User: What chemical problem does this site on a DUF4158 domain-containing protein from an unclassified Streptomyces pose for an antibody Fv?

Reply: Its helices and loops mix greasy side chains with charges of both signs, so a binder must cover nonpolar surface without stranding a charge. Every structure here, and every gain, loss or tie, is a computed estimate rather than a measurement.

User: The target sequence is: MARTPLDELVEHWTLLKDEQALVSGKRGVTRLGFAVLLKFYTQYGRFPRNRAQLPGEAVEFVARQVQVPASELESYDWTGRTAEALVQRAMRSRPRKVRTRKGGPVPPPTRCR

The starting Fv is: VH: QVQLVQSGAEVKKPGSSVKVSCKASGGTDISLIISWVRQAPGQGLEWMGWILILLGTSNYAQKFQGRVIITADESSNTAYMELNSLKSEDTAVYYCAKIERTSDGYFNPDRTSYLDIWGQGTMVTVSS VL: DIVLTQTPLSLPVSLGDQASISCRSSQSLLDSNGNNLLHWYLQKPGQSPKLLIYKVSNRASGVPDRFSGSGSGTDFTLKISRVEAEDLGVYFCSQGIEPFVFTFGAGTKLELK

Numbering is sequential along each chain. Binder residues carry VH or VL, and unlabelled residues are the target's. In the first round, how would VH N59G + VH D104T fare?

Reply: Likely on par with the start, which remains the parent sequence. VH Asn59 in CDR-H2 gives up its hydrogen bond to Asp7, and VH Asp104 in CDR-H3 its contact with Lys97. Neither seems essential.

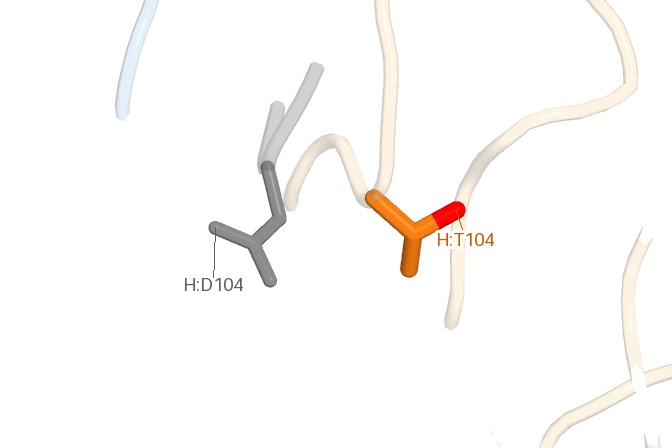
VH D104T, with the old binder laid onto the new pose and no target residue near enough to draw; close-ups show old side chains gray, new ones orange and target residues blue. Throughout, dashed lines are the polar contacts of just the one model drawn; the text counts only contacts that most of the models share.

User: Would VH L52F + VH Y106I lose grip?

Reply: Yes, the predicted grip loosens sharply, and no reliable pose emerges. In the parent sequence, VH Leu52 in CDR-H2 rests against Val10 and Phe61, while VH Tyr106 in CDR-H3 lies along Arg96 and the stretch from Pro105 to Pro108. Crowding at the first or lost surface at the second could be responsible.

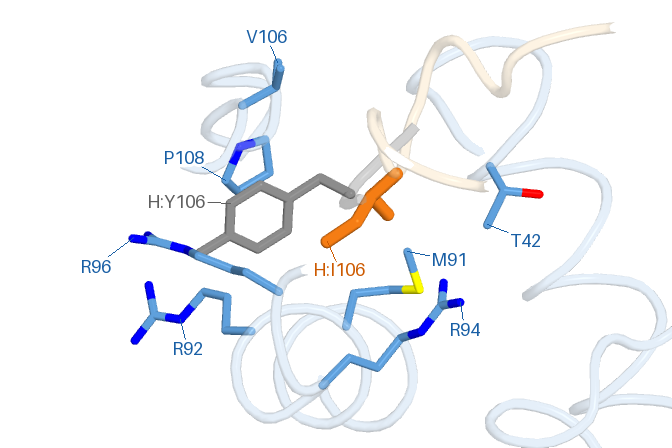
VH Y106I with target Arg96, Val106 and Pro108.

User: Is VH L54P + VL N35Q predicted to strengthen or weaken binding?

Reply: To weaken it greatly, again without a credible pose. VH Leu54 in CDR-H2 touches Phe61, Arg64 and Gln65, and its backbone hydrogen-bonds to Arg64. Proline may distort that loop. VL Asn35 in CDR-L1 only grazes Arg99, making it the less likely cause.

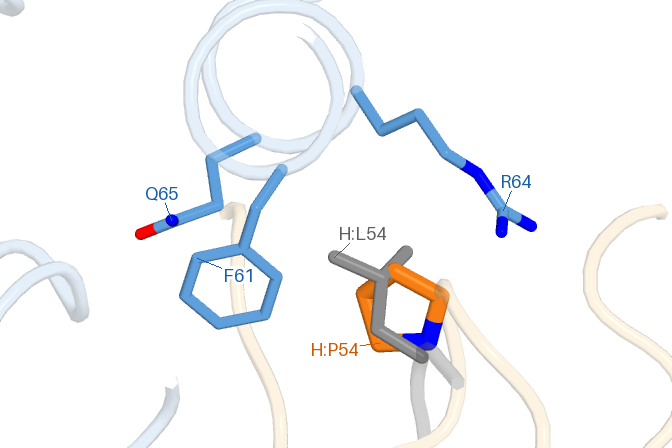
VH L54P with target Phe61, Arg64 and Gln65.

User: Should VH W50E + VH N59R + VH P109D go forward?

Reply: No; predicted binding falls steeply and the pose becomes uncertain. VH Trp50 in CDR-H2 covers Val10, VH Asn59 bonds to Asp7, and VH Pro109 in CDR-H3 brushes Leu16 and Thr42. Putting glutamate against nonpolar Val10 is plausibly costly, though three new charges arrive together.

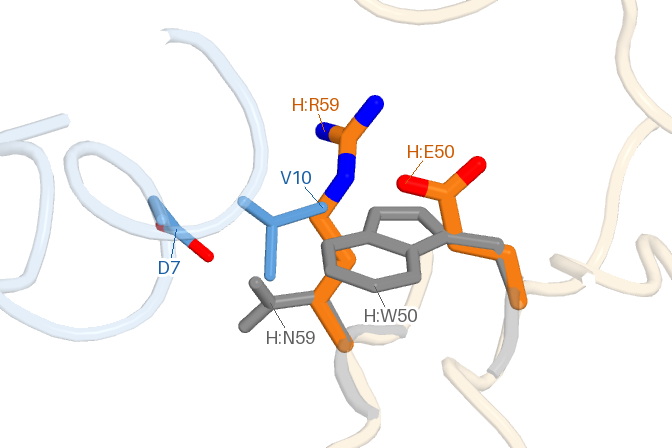
VH N59R + VH W50E laid onto the earlier pose, with target Asp7 and Val10.

User: Say whether VH T57R + VL V101R raises binding.

Reply: It does, by a large predicted margin, and this becomes the parent sequence. VH Thr57 in CDR-H2 only skims Leu6 and Val10, whereas arginine lies against Leu6 and forms a salt bridge with Glu57. In CDR-L3, VL Val101 has no lasting contact, but arginine pairs with Asp7. VH Trp50 also gains Leu6. Matching acids beside a nonpolar patch probably helps, though neither change is isolated.

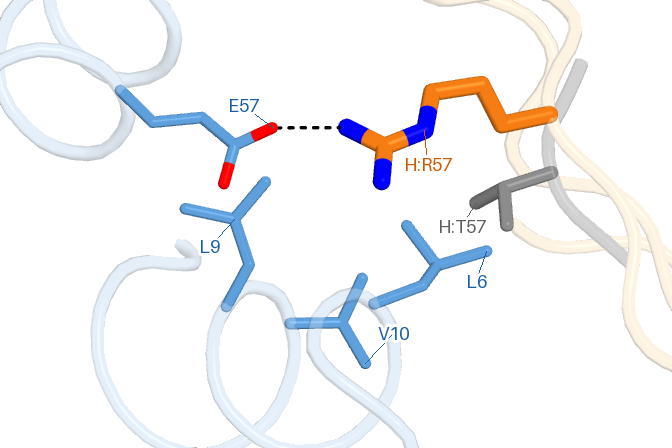
VH T57R with target Leu6, Val10 and Glu57.

User: How would VH L54I + VH Y106Q compare?

Reply: Likely level with the parent sequence, which stays. VH Ile54 loses Gln65 but keeps Phe61, Arg64 and the backbone bond. VH Tyr106 now rests on Arg99, and glutamine there merely brushes Thr42, so the ring seems dispensable in this pose.

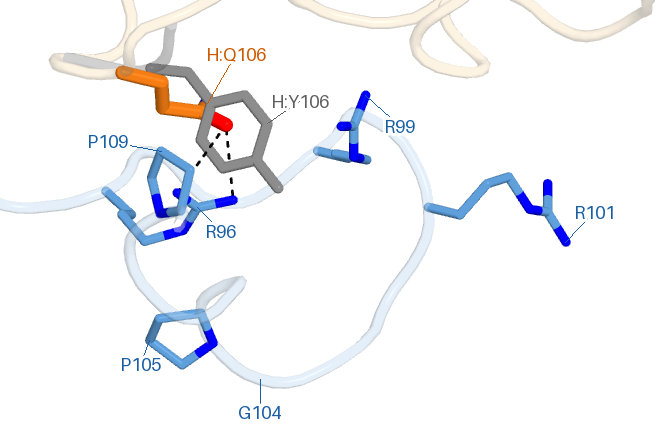
VH Y106Q with target Arg96, Arg99 and Pro105.

User: Would VH R57I + VH N108G + VH D110E loosen the hold?

Reply: Yes, the modelled hold loosens. VH Ile57 keeps Leu6 and adds Phe61 but cannot pair with Glu57. In CDR-H3, VH Gly108 preserves the backbone bond to Thr42, while VH Glu110 loses the aspartate's salt bridge to Arg99. Lost charge pairing may contribute, as may VH Leu54 leaving Phe61.

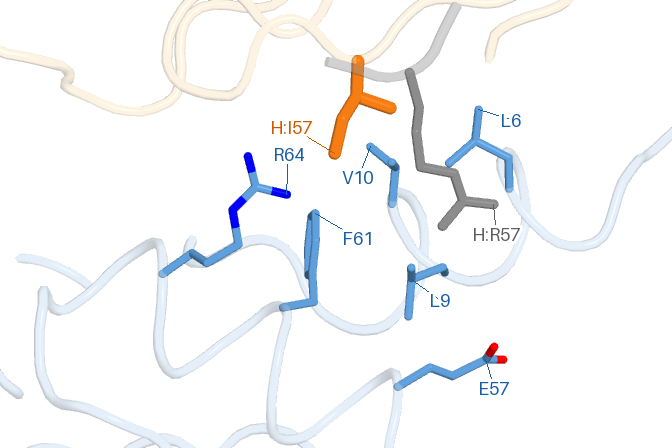
VH R57I with target Leu6, Glu57 and Phe61.

User: Does VH S103A + VH F107G strengthen or weaken binding?

Reply: Neither; predicted binding stays about the same. In CDR-H3, VH Ser103 loses its hydrogen bond to Arg94, and VH Phe107 its contacts with Thr42, Gly45 and Met91. The pose shifts and VH Pro109 picks up Leu16, so the loop may compensate by resettling.

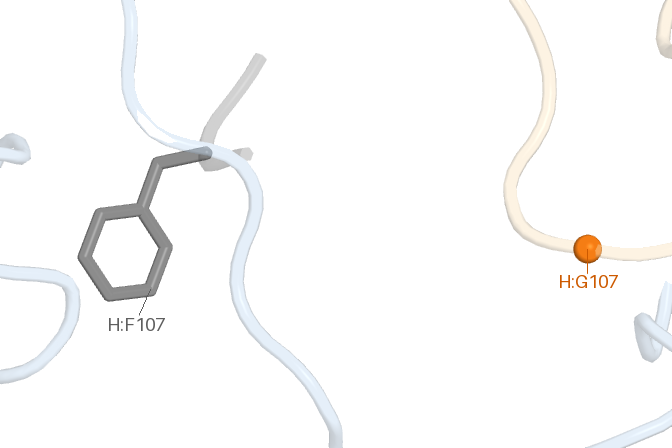
VH F107G, with the old binder laid onto the new pose and no target residue near enough to draw.

User: Is VH R57K + VH R101L + VH F107G worth adopting?

Reply: It is optional, since computed binding seems unaffected, and the parent sequence stands. VH Lys57 keeps Leu6 without bridging to Glu57. In CDR-H3, VH Arg101 bonds to the backbone of Val10 and Glu11, whereas leucine leans on Thr14. VH Gly107 only grazes Thr42 and Met91. Even the bridge from VL Arg101 to Asp7 disappears, so salt bridges alone cannot explain the outcomes.

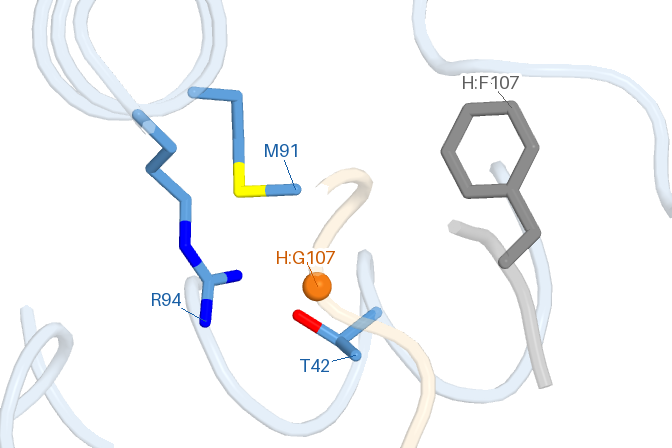
VH F107G, with the old binder laid onto the new pose, beside target Thr42, Met91 and Arg94.

User: Does VH L52V + VH S58T + VH R101S raise binding?

Reply: It doesn't; it lowers the predicted binding. VH Val52 still meets Val10 and Phe61, and VH Thr58 in CDR-H2 loses a faint touch on Leu6. VH Ser101 trades arginine's bonds for a backbone bond to Lys17. As the pose shifts, VH Ile33, VH Trp50 and VH Leu54 leave Val10, Leu6 and Phe61 respectively, suggesting poorer nonpolar packing.

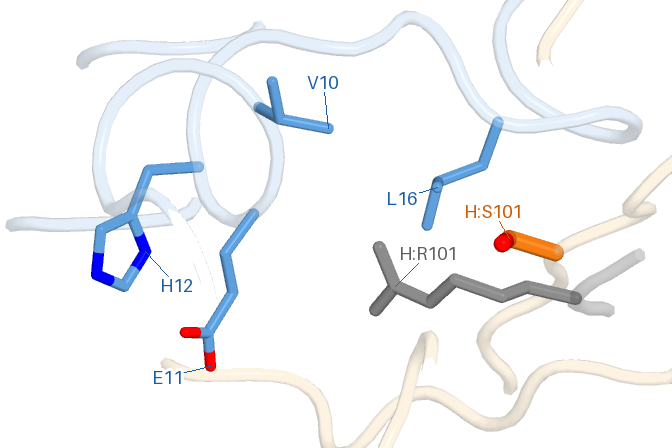
VH R101S with target Val10, Glu11 and Leu16.

User: How would VH R101I + VH F107I + VL N33K fare?

Reply: Likely better, and it becomes the parent sequence. VH Ile101 exchanges arginine's backbone bonds for packing against Leu16. VH Ile107 keeps Met91 and swaps Thr42 and Gly45 for Tyr41. VL Lys33 in CDR-L1 drops asparagine's contact with Arg99. In the shifted pose, VH Tyr106 meets Arg94 and bonds to the Pro95 backbone. A better nonpolar fit may underlie the gain, but no single change can claim it.

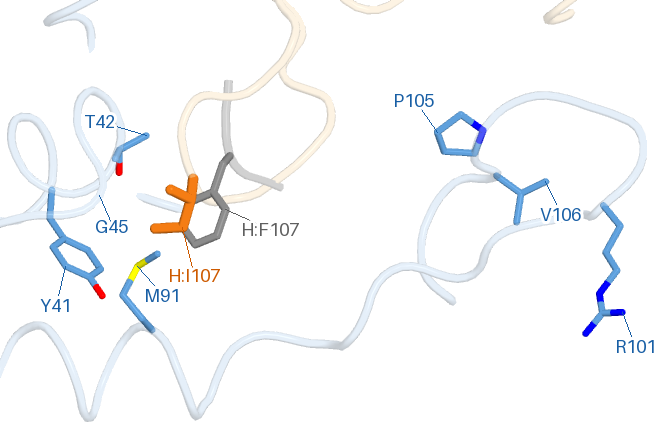
VH F107I with target Tyr41, Thr42, Gly45 and Met91.

User: Would VH L55Y + VH Y106F + VH R111F lose grip?

Reply: Yes, its grip is expected to slacken. VH Tyr55 in CDR-H2 keeps Phe61 but trades Arg64 for Leu9. VH Phe106, lacking the hydroxyl, loses the Pro95 bond and moves from Arg94 and Lys97 to Arg96. VH Phe111 in CDR-H3 still touches Glu11 and removes a positive charge near Lys39, but any relief seems outweighed.

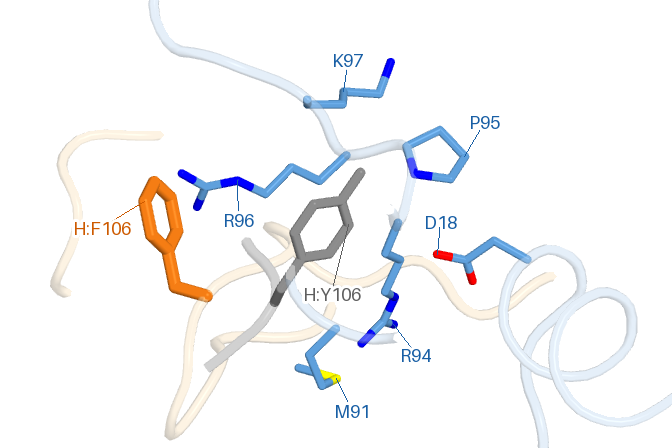
VH Y106F with target Arg94, Pro95, Arg96 and Lys97.

User: Is VL E98I + VL P99H predicted to strengthen or weaken binding?

Reply: Neither; the prediction hardly moves, and the parent sequence stays. Before and after, these CDR-L3 positions only graze the target, VL 98 at Met1 and VL 99 at Arg3 and Glu11. They probably lie too far out to matter much.

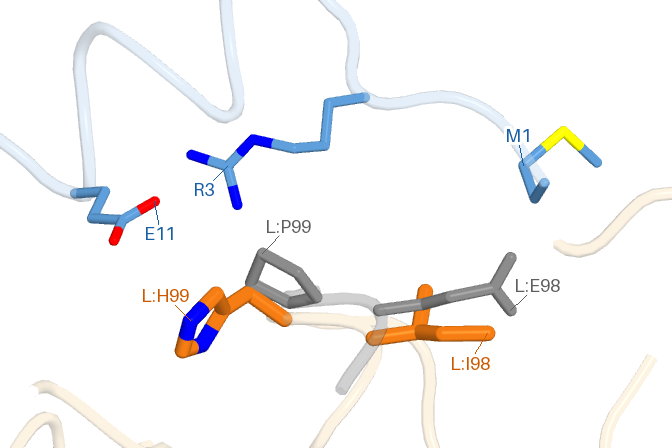
VL E98I + VL P99H with target Met1, Arg3 and Glu11.

User: Should VH I30T + VH R111W + VL F100D be carried forward?

Reply: No; it seems to undermine modelled binding. VH Thr30 in CDR-H1 gains a hydrogen bond to Gln20 but loses Leu15. VH Trp111 keeps Glu11 and adds His12, and the pose shifts. VL Phe100 in CDR-L3 covers Asp7, Val10 and Glu11, whereas aspartate gives up that packing and puts a negative charge beside Asp7, a plausible penalty.

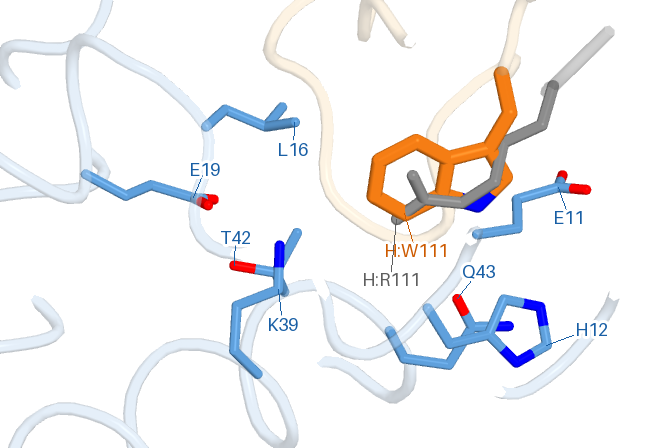
VH R111W with target Glu11, His12 and Lys39.

User: Say whether VH Y106P + VL K33D + VL R101S raises binding.

Reply: It doesn't; computed binding drops. VH Pro106 loses tyrosine's packing and Pro95 bond, leaving only glancing contacts. VL Ser101 keeps Met1 but forfeits the Asp7 salt bridge. VL 33 has no stable contact as either residue, so the other changes are likelier causes.

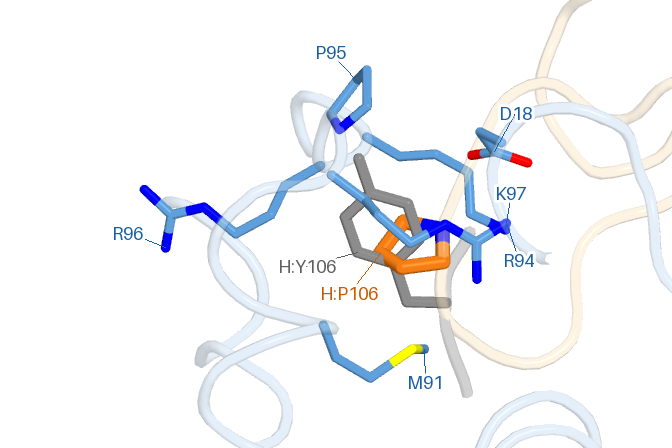
VH Y106P with target Arg94, Pro95 and Lys97.

User: How would VH I30N + VH I101Y compare?

Reply: Likely worse than the parent sequence. VH Asn30 bonds to the Gln65 backbone but leaves Leu15 and Gln20. VH Tyr101 keeps Leu16 and adds Thr14, yet the pose shifts and VH Ile107 loses Met91. The new contacts apparently fail to repay the lost packing.

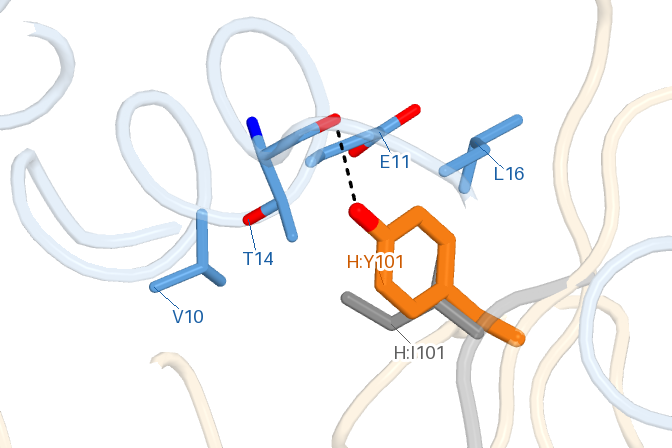
VH I101Y with target Thr14 and Leu16.

User: Would VH I30P + VH L52F loosen the hold?

Reply: Yes, the predicted hold weakens. VH Pro30 keeps only Gln20, losing Leu15 and Gln65. VH Phe52 adds Val10 to its Phe61 contact, but VH Ile33 leaves Val10 and VH Leu54 leaves Phe61, so the larger ring may displace its neighbours.

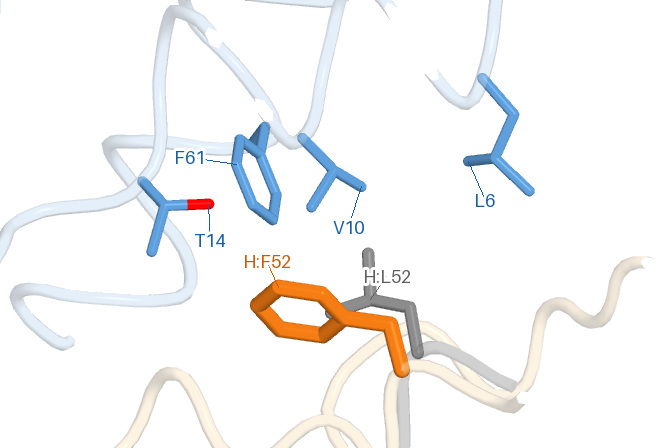
VH L52F with target Val10 and Phe61.

User: Which design is best overall?

Reply: The one carrying VH T57R + VH R101I + VH F107I + VL N33K + VL V101R. It is predicted to bind far better than the start, with a confidently modelled interface.

Its sequence is: VH: QVQLVQSGAEVKKPGSSVKVSCKASGGTDISLIISWVRQAPGQGLEWMGWILILLGRSNYAQKFQGRVIITADESSNTAYMELNSLKSEDTAVYYCAKIEITSDGYINPDRTSYLDIWGQGTMVTVSS VL: DIVLTQTPLSLPVSLGDQASISCRSSQSLLDSKGNNLLHWYLQKPGQSPKLLIYKVSNRASGVPDRFSGSGSGTDFTLKISRVEAEDLGVYFCSQGIEPFRFTFGAGTKLELK

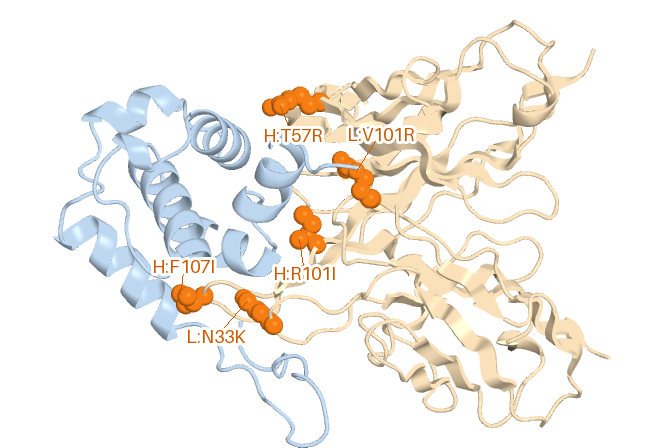
The whole final complex, target pale blue and binder pale orange, with side chains that differ from the start as orange spheres.

User: What does this target want from a binder?

Reply: The predictions favor nonpolar cover over Leu6, Val10 and Phe61, supplied by VH Ile33, VH Trp50, VH Leu52, VH Leu55, VL Phe100 and leucine or isoleucine at VH 54. They favor VH Ile30 against Leu15 and VH Ile101 against Leu16. Around that core, arginines at VH 57 and VL 101 suit Glu57 and Asp7, though a variant with VH Lys57 ties without either bridge, and framework VH Glu74 pairs with Arg64. VH Tyr106 suits the loop around Pro95 in the final pose, while VH 107, VL 98 and VL 99 seem tolerant.

The predictions discourage acids at VH 50 or VL 100, proline at VH 54, resizing VH Leu52, and polar residues or proline at VH 30. Because every round combines changes, each preference remains an inference.